A histidine sits on a helix of the target, a BON domain-containing protein from Planctomycetota, with nonpolar side chains around it and the edge of a β-strand nearby. The binder modelled against this surface is a nanobody. All structures here are computed, and the effect of each swap is inferred from how a prediction rates the interface, with nothing measured.

Target sequence: MDLRIQDRASKQIAECVERLVRSRTGGRIRNLKVEVTNREIILSGRTTTYYDKQLATHAALAALEDFSLTNEIEVC

Starting nanobody: EVQLLESGGGEVQPGGSLRLSCAASGFTFSDSDMSWYRQAPGKQREWVSYIFDSGLTFYAESVKGRFTISRDNAKNTLYLQMSSLRAEDTAVYYCAKIDLNYDGNRVRKSVDVWGQGTLVTVKP

Predicted structure:
């Protein structure tokens, strides 16, 4: 029961962060994935510039309280 | 001692403008991210705007296009220019010093210090 409620809330948070990151980076991050567990946010995907990777970090951090963020987006 | 002192609050008519200031002391202002929050009567404190040490800015959707956050690193002062004010903007506005804590590629955001707040009232 608690896991089901936590899973729904985590999915809602991930969707909101994904929309914000896509909006701020102009959709330039391919295969963007946002994972939320136990107040940690993990970003992954692929992009061509370090600017977009850094912008994704800033976008996610600006909107969230009391979360840790790990940015695993690859620049290639 | 880190201190944040807000000013510029007051009463204003709908559609009016106000400029809030936050005087900072006790830390290297230019190295810190800063943010504005607000709390309306009977509501939870909510994020309004964020400015990074680099000058990059972010806004909550409810204020986008009407509010402008800015900083003057020479004067150690954070600003919030508010325009097109509405009744729902009535709140106590707080300045916040933000810490970013890095551990490898992991980063955590926290509020280090809150200001005491300045009241903005938009009259009906």
């Amino acid at each position: 029961m608690d896991l089901r409620i936590q899973d729904r809330a985590s999915k809602q948070i991930a969707e909101c962060v994904e929309r914000l990151v896509r909006s701020r980076t102009g959709g330039r991050i391919r295969n963007l994935k946002v994972e939320v567990t136990n107040r940690e946010i993990i970003l992954s995907g692929r992009t061509t510039t370090y600017y977009d990777k850094q912008l994704a970090t800033h976008a996610a951090l600006a909107a969230l309280e009391d979360f840790s963020l790990t940015n695993e987006i690859e620049v290639c | 001692e880190v201190q944040l002192l807000e000013s510029g609050g007051g009463e204003v008519q709908p559609g009016g403008s106000l400029r809030l200031s936050c005087a900072a002391s006790g830390f290297t202002f230019s190295d810190s991210d800063m943010s504005w929050y607000r709390q309306a009567p009977g509501k939870q404190r909510e994020w309004v705007s964020y400015i990074f040490d680099s000058g990059l800015t972010f806004y909550a959707e409810s204020v986008k296009g009407r509010f402008t956050i800015s900083r003057d690193n020479a004067k150690n002062t954070l600003y919030l220019q508010m325009s097109s004010l509405r009744a729902e903007d009535t709140a106590v506005y707080y300045c916040a010093k933000i810490d970013l804590n890095y551990d490898g590629n992991r980063v955590r955001k926290s509020v280090d210090v809150w200001g005491q707040g300045t009241l903005v009232t938009v009259k009906p």

Residues are numbered sequentially along each chain, without an antibody numbering scheme. At the start, the histidine, target His58, lies against Phe52 and Phe58 of the binder's CDR2 loop. In CDR3, binder Val107 pairs its backbone with target Leu69, while binder Lys109 hydrogen-bonds to the backbone at the end of the helix.

## Variant 1: position 108

Asparagine in place of binder Arg108 comes out ahead in the prediction and becomes the running best. Both residues hydrogen-bond to target Ser68, so that contact needs no long, charged side chain. Binder Arg106 loses its own bond to that serine, but binder Lys109 gains a backbone pairing with target Phe67, and binder Trp47 meets target Leu20. The smaller residue may help CDR3 settle along the strand.

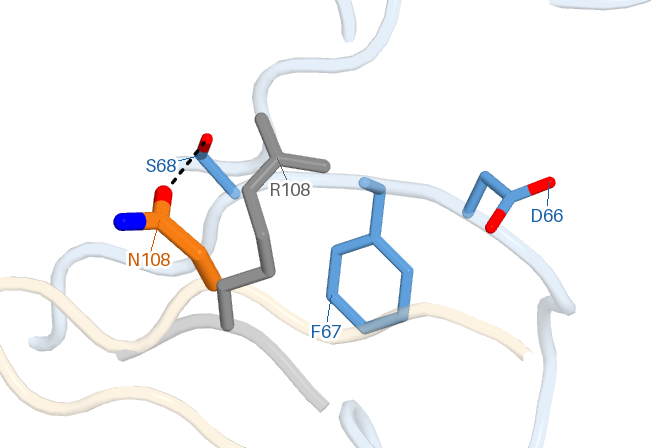
Asparagine (orange) in place of binder Arg108 (gray), with target Asp66, Phe67 and Ser68 in blue. In every panel, a dashed line is a polar contact in that particular model; a bond that most other predictions lack is treated as absent in the text.

## Variant 2: positions 109 and 110

Glutamate in place of binder Lys109, with arginine in place of Ser110, is predicted to destabilize the complex severely. The lysine had hydrogen-bonded to the backbone of target Leu61 and Leu64, whereas the serine only grazed target Asp66. No reliable pose emerges. Carbonyl oxygens at a helix end generally welcome a positive charge, making glutamate the likelier culprit.

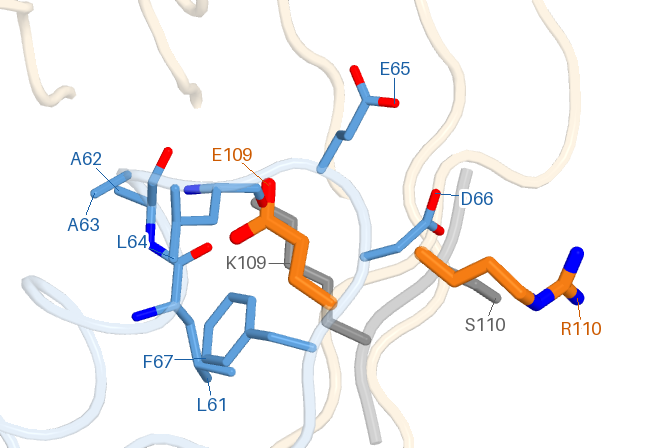
Glutamate and arginine in place of binder Lys109 and Ser110, laid onto the earlier pose beside target Leu61 through Phe67.

## Variant 3: position 105

Tyrosine in place of binder Asn105 ranks worse. The asparagine brushes target Leu69, Thr70 and Asn71, and the ring merely skims the first two. Although binder Phe52 gains contact with target Leu61, the tyrosine finds no surface to cover. These contacts do not explain the decline.

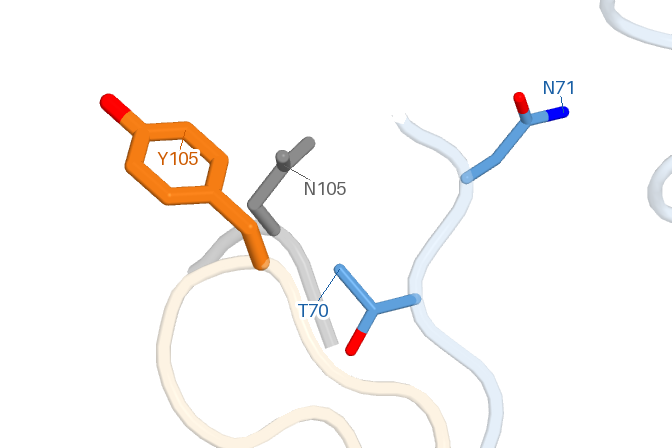
Tyrosine in place of binder Asn105, near target Thr70 and Asn71.

## Variant 4: positions 58 and 111

With tyrosine in place of Phe58 and alanine in place of Val111, the binder underperforms in silico. The ring still rests against target Arg24, His58, Ala59 and Ala62, and adds a hydrogen bond to the arginine, but leaves target Leu20. Binder position 111 keeps its backbone bond to target Asp66. A hydroxyl may be costly on this partly nonpolar patch, though either swap could be responsible.

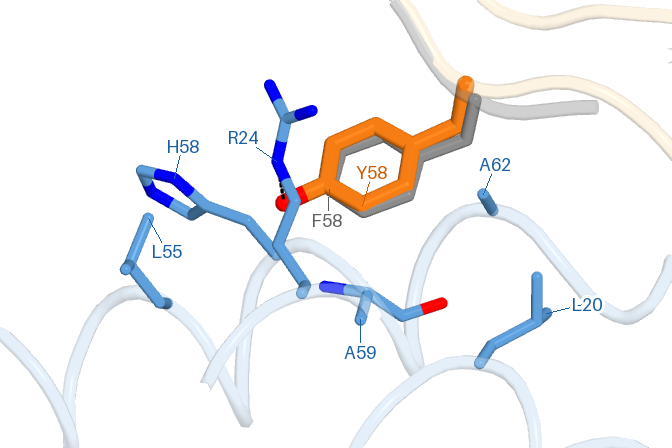
Tyrosine in place of binder Phe58, among target Leu20, Arg24, His58, Ala59 and Ala62.

## Variant 5: positions 52 and 110

Leucine in place of binder Phe52, together with arginine in place of Ser110, is predicted to be advantageous, and both are carried forward. Leucine keeps the contact with target His58, and arginine, like serine, hardly reaches target Asp66. Elsewhere, binder Phe58 gains target Leu55 and binder Lys109 bonds to the backbone of target Ala62, while binder Leu56 and Leu100 lose their packing against target His58 and Leu61, respectively. The benefit may lie in this resettling, and neither swap can claim it alone.

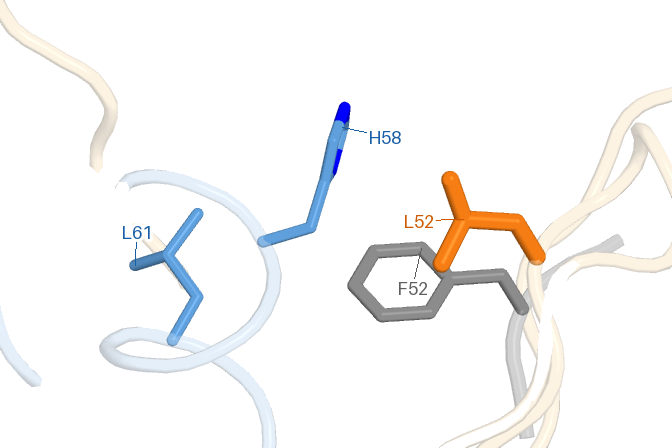
Leucine in place of binder Phe52, beside target His58 and Leu61.

## Variant 6: position 106

Histidine in place of binder Arg106 is predicted to be tolerated, ranking about level, and the running best keeps its arginine. A salt bridge to target Glu40 and packing against target Ser68 give way to hydrogen bonds with target Thr70 and the backbone of Leu69. Binder Asn105 also gains a backbone pairing with target Asn71, as binder Lys109 loses one with target Asp66. Gains and losses along the strand appear to cancel.

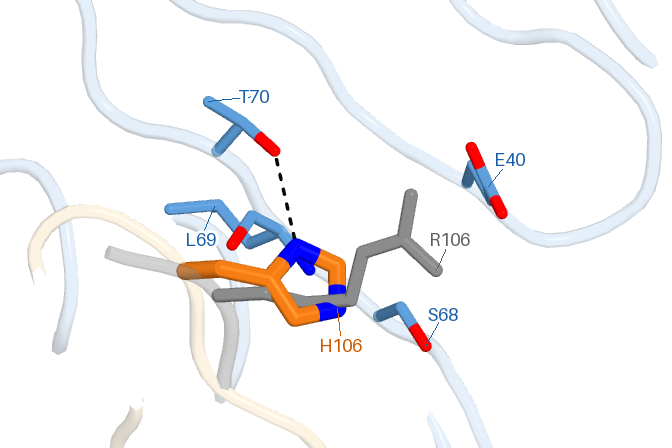
Histidine in place of binder Arg106, with target Glu40, Ser68, Leu69 and Thr70.

## Variant 7: position 58

Histidine in place of binder Phe58 comes out far behind in the prediction. The new ring stays against target Arg24, Ala59 and Ala62 but lets go of target Leu55 and His58. Smaller and more polar than phenylalanine, it probably covers this helix face too poorly, and a new contact between binder Val107 and target Leu69 does not compensate.

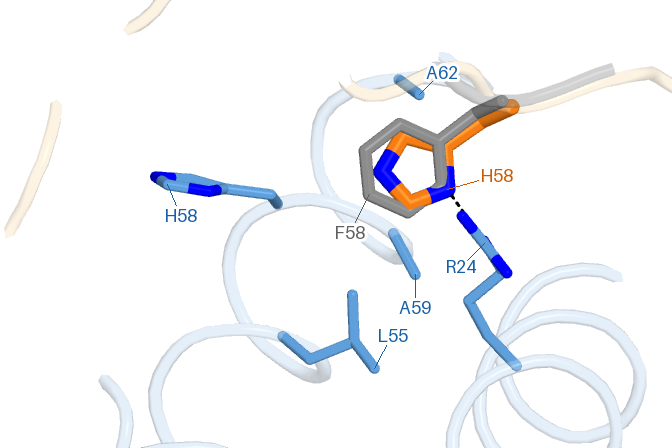
Histidine in place of binder Phe58, facing target Arg24, Leu55, His58, Ala59 and Ala62.

## Variant 8: position 58

Valine in place of binder Phe58 ranks far worse. The binder can no longer be placed with confidence, so no new contacts can be read. Nonpolar character alone seems insufficient: a short, branched side chain presumably cannot span the distance from target Leu55 to Ala62 as the phenyl ring does.

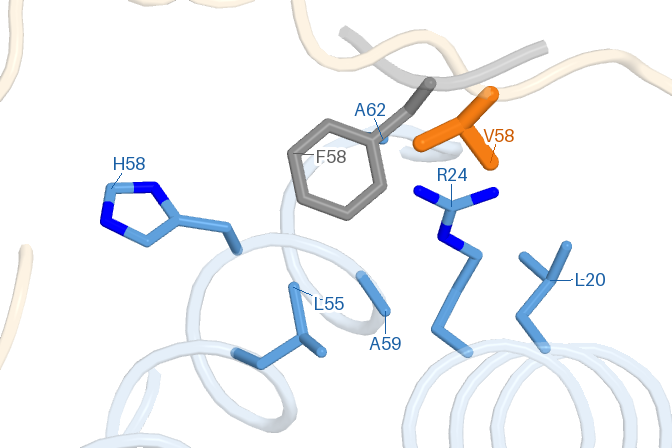
Valine in place of binder Phe58, with target Leu20, Arg24, Leu55, His58, Ala59 and Ala62.

## Variant 9: positions 106 and 109

Asparagine in place of binder Arg106, combined with tryptophan in place of Lys109, is predicted to be highly damaging. The pose becomes uncertain. The arginine's salt bridge to target Glu40 was replaceable in variant 6, so suspicion falls on the tryptophan, whose bulky, neutral ring is unlikely to reproduce lysine's bonds to the backbone of target Leu61, Ala62 and Leu64.

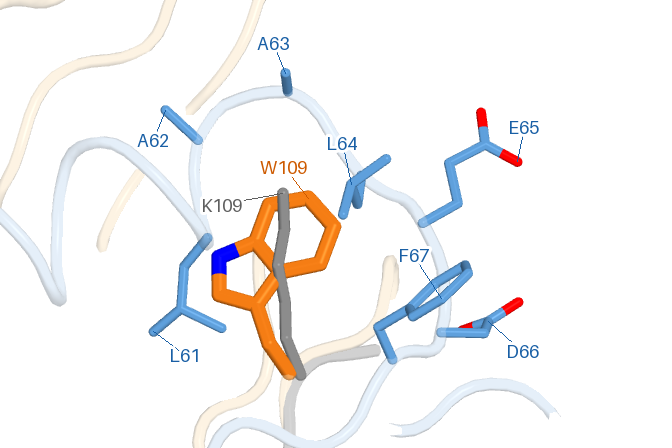
Tryptophan in place of binder Lys109, superimposed on the earlier pose beside target Leu61 through Phe67.

## Variant 10: positions 59 and 109

A binder with phenylalanine in place of Tyr59 and tyrosine in place of Lys109 underperforms badly in silico. It has no dependable pose. Binder Tyr59 had only a glancing contact with target Leu20, so losing the lysine's hold on the helix end is the more plausible cause.

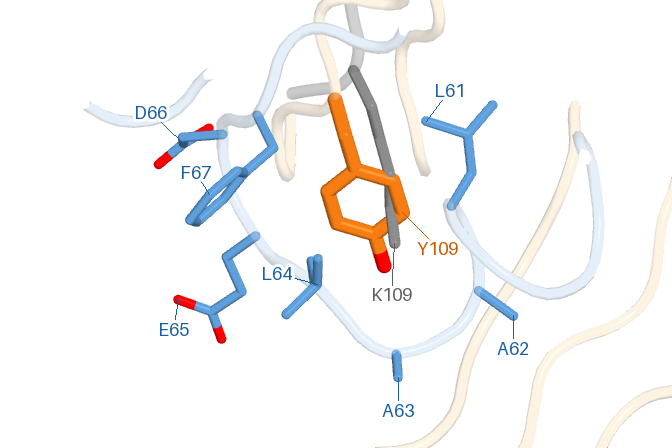
Tyrosine in place of binder Lys109, overlaid on the earlier pose with target Leu61 through Phe67.

## Variant 11: positions 103 and 109

Phenylalanine in place of binder Asp103, with glutamate in place of Lys109, is predicted to destabilize the complex greatly. The aspartate had no lasting contact with the target, and the variant finds no convincing pose. Lys109 has not been swapped alone, but the same collapse with different companion swaps strongly suggests that its ammonium group anchors CDR3.

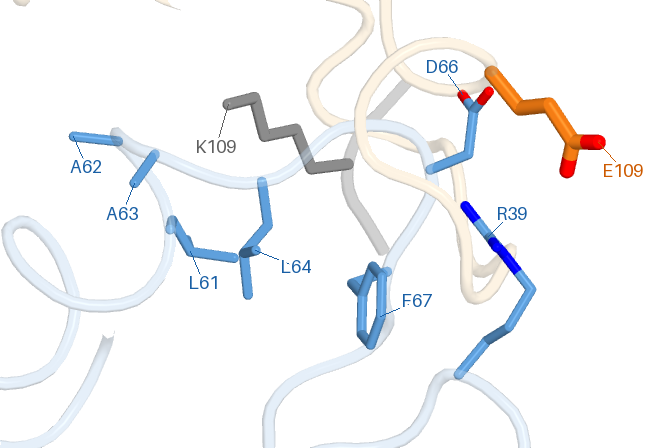
Glutamate in place of binder Lys109, laid onto the earlier pose with target Arg39, Leu61, Ala62, Leu64 and Asp66.

## Variant 12: positions 50 and 52

Valine in place of binder Tyr50 and isoleucine in place of Leu52 together rank far worse. Isoleucine still lies against target His58, but valine scarcely reaches target Ala62, where the tyrosine had packed. The binder's Trp47, Lys64 and Trp114 also lose contacts with target Leu20, Ser23 and Glu65, respectively. Removing the large ring may loosen this whole face, though the isoleucine could contribute.

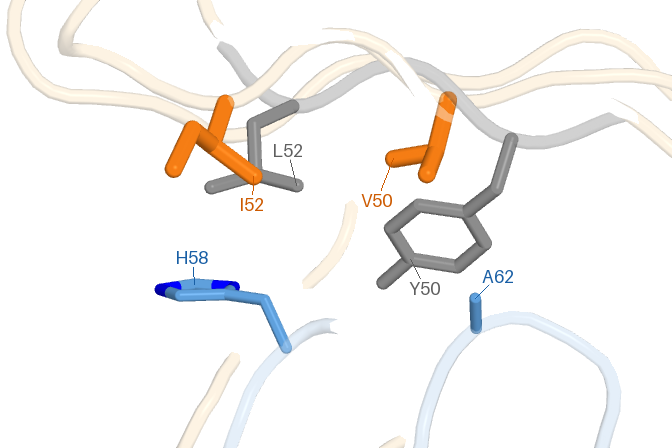
Valine and isoleucine in place of binder Tyr50 and Leu52, near target His58 and Ala62.

## Variant 13: positions 52 and 59

Proline in place of binder Leu52, with leucine in place of Tyr59, comes out behind in the prediction. Proline retains target His58, and the new leucine remains at the fringe of target Leu20. Binder Tyr50 even gains packing and a hydrogen bond with target His58, and binder Leu56 meets target Leu55. The contacts leave the result unexplained, although proline may strain the CDR2 backbone.

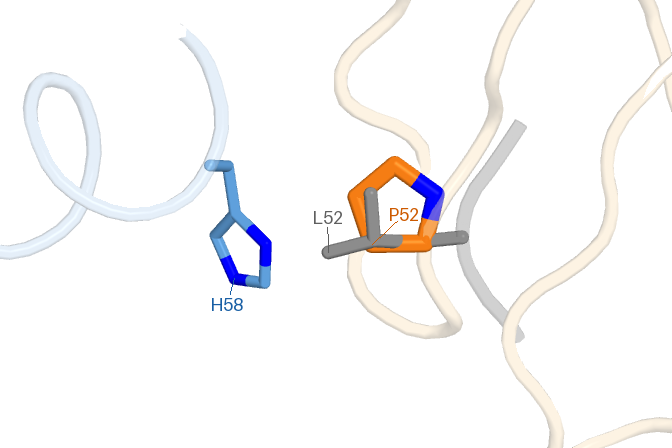
Proline in place of binder Leu52, beside target His58.

## Variant 14: position 56

Tryptophan in place of binder Leu56 is predicted to stabilize the complex and joins the running best. Leucine only skimmed target Arg24 and Leu55. The indole lies against target Tyr51, Gln54, Leu55 and His58 and hydrogen-bonds to the tyrosine. The gain belongs to this single swap, probably because a broad ring covers successive helix turns that leucine left largely open.

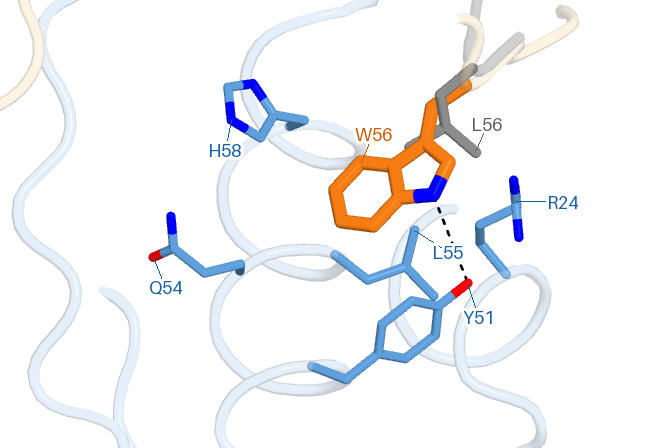
Tryptophan in place of binder Leu56, with target Arg24, Tyr51, Gln54, Leu55 and His58.

## Variant 15: positions 52 and 111

With arginine in place of Leu52 and glutamine in place of Val111, the binder outperforms the running best in silico, and both swaps are kept. Where leucine touched target His58, arginine packs against target Gln54 and hydrogen-bonds to it. The new glutamine makes fuller contact with target Glu65 than valine did.

The pose also shifts. Binder Tyr50 now covers target His58, and binder Trp47 trades a bond to the backbone of target Ala62 for packing against target Arg24 and Leu55. Target Glu65 loses its contact with binder Tyr37 and its salt bridge with binder Arg45. The advantage may come from the whole rearrangement as much as from either side chain.

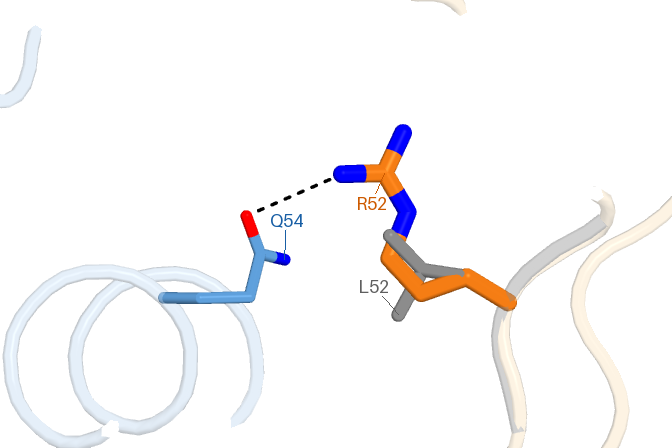
Arginine in place of binder Leu52, beside target Gln54, with the old binder laid onto the new pose.

## Variant 16: positions 35 and 110

Glutamate in place of binder Ser35, in CDR1, with serine in place of Arg110, is predicted to be damaging. Glutamate turns a faint contact with target His58 into a hydrogen bond, while serine gives up the arginine's light touch on target Leu64, Glu65 and Asp66. Binder Leu100 leaves target Leu61, and binder Asn108 and Lys109 lose bonds to target Ser68 and Asp66, respectively. A looser CDR3, or the cost of burying a carboxylate, may outweigh the new bond.

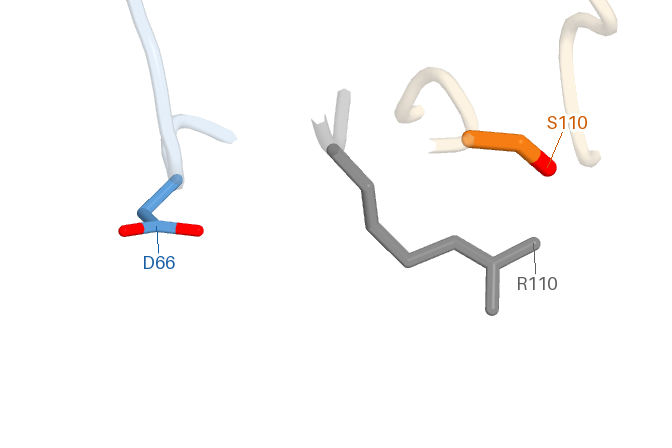
Serine in place of binder Arg110, near target Asp66.

## Variant 17: positions 100 and 108

Alanine in place of binder Leu100, with arginine in place of Asn108, ranks worse. Alanine keeps little of the packing against target Leu61, and arginine makes no hydrogen bond to target Ser68 here. Binder Arg52 also parts from target Gln54, binder Trp56 loses its packing against target Tyr51, and binder Asp112 approaches the like charge of target Glu65. The result agrees with the earlier preference for asparagine, but the shortened leucine may matter too.

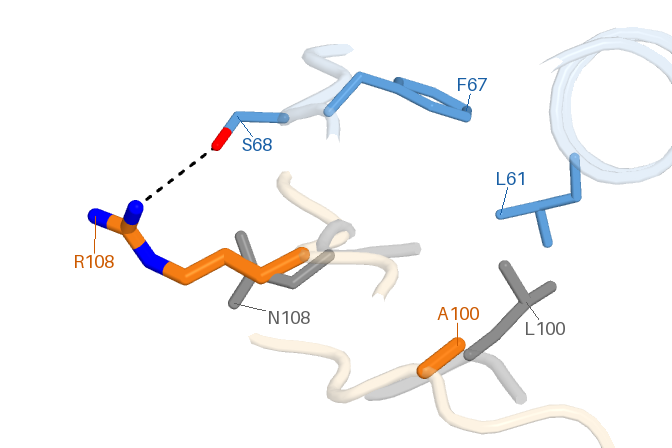
Alanine and arginine in place of binder Leu100 and Asn108, with target Leu61, Phe67 and Ser68.

## Variant 18: position 107

Asparagine in place of binder Val107 comes out far behind in the prediction. Valine had nestled against target Thr57 and Leu61 while pairing its backbone with target Leu69, and no trustworthy pose remains without it. Asparagine is similar in size but polar and less inclined to form strands, so it probably undermines both roles.

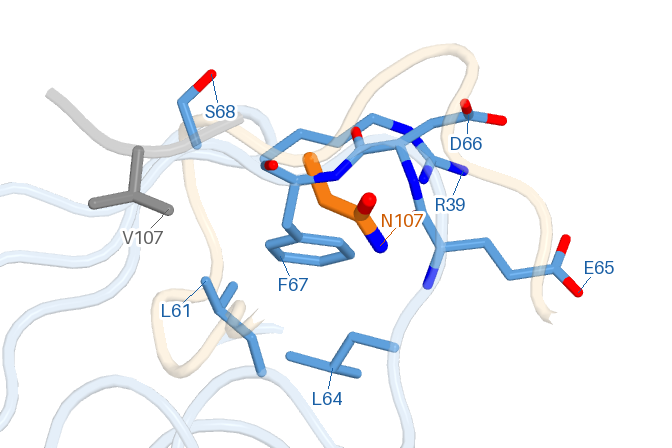
Asparagine in place of binder Val107, laid onto the earlier pose with target Arg39, Leu61 and Leu64 through Ser68.

## The resulting design

The best design overall is variant 15, which ranks far better than the start and has a confidently predicted interface. It differs from the starting nanobody by Arg52, Trp56, Asn108, Arg110 and Gln111.

Final sequence: EVQLLESGGGEVQPGGSLRLSCAASGFTFSDSDMSWYRQAPGKQREWVSYIRDSGWTFYAESVKGRFTISRDNAKNTLYLQMSSLRAEDTAVYYCAKIDLNYDGNRVNKRQDVWGQGTLVTVKP

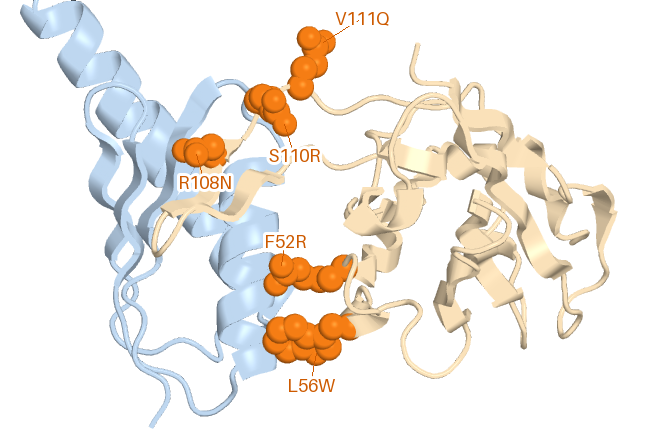
The whole final complex, with the target in pale blue, the binder in pale orange and side chains that differ from the start as orange spheres.

## What this target wants

Along the target's strand and helix end, the predictions favor a CDR3 that pairs backbone to backbone. Binder position 107 calls for a nonpolar, strand-forming residue such as valine, position 108 for asparagine over arginine, and position 109 apparently for lysine to cap the helix. Binder position 106 accepts histidine as well as arginine.

On the helix face, the predictions favor broad rings: binder Trp56 and Phe58, which in the final pose both cover target Tyr51 and Gln54. Binder Tyr50 against target His58, binder Arg52 against target Gln54 and binder Leu100 against target Leu61 are supported only by paired swaps, as are binder Arg110 and Gln111.

The predictions argue against acidic or aromatic residues at binder position 109, smaller or more polar ones at 58, and a polar amide at 107. They also caution against adding a hydrogen bond at the expense of existing packing.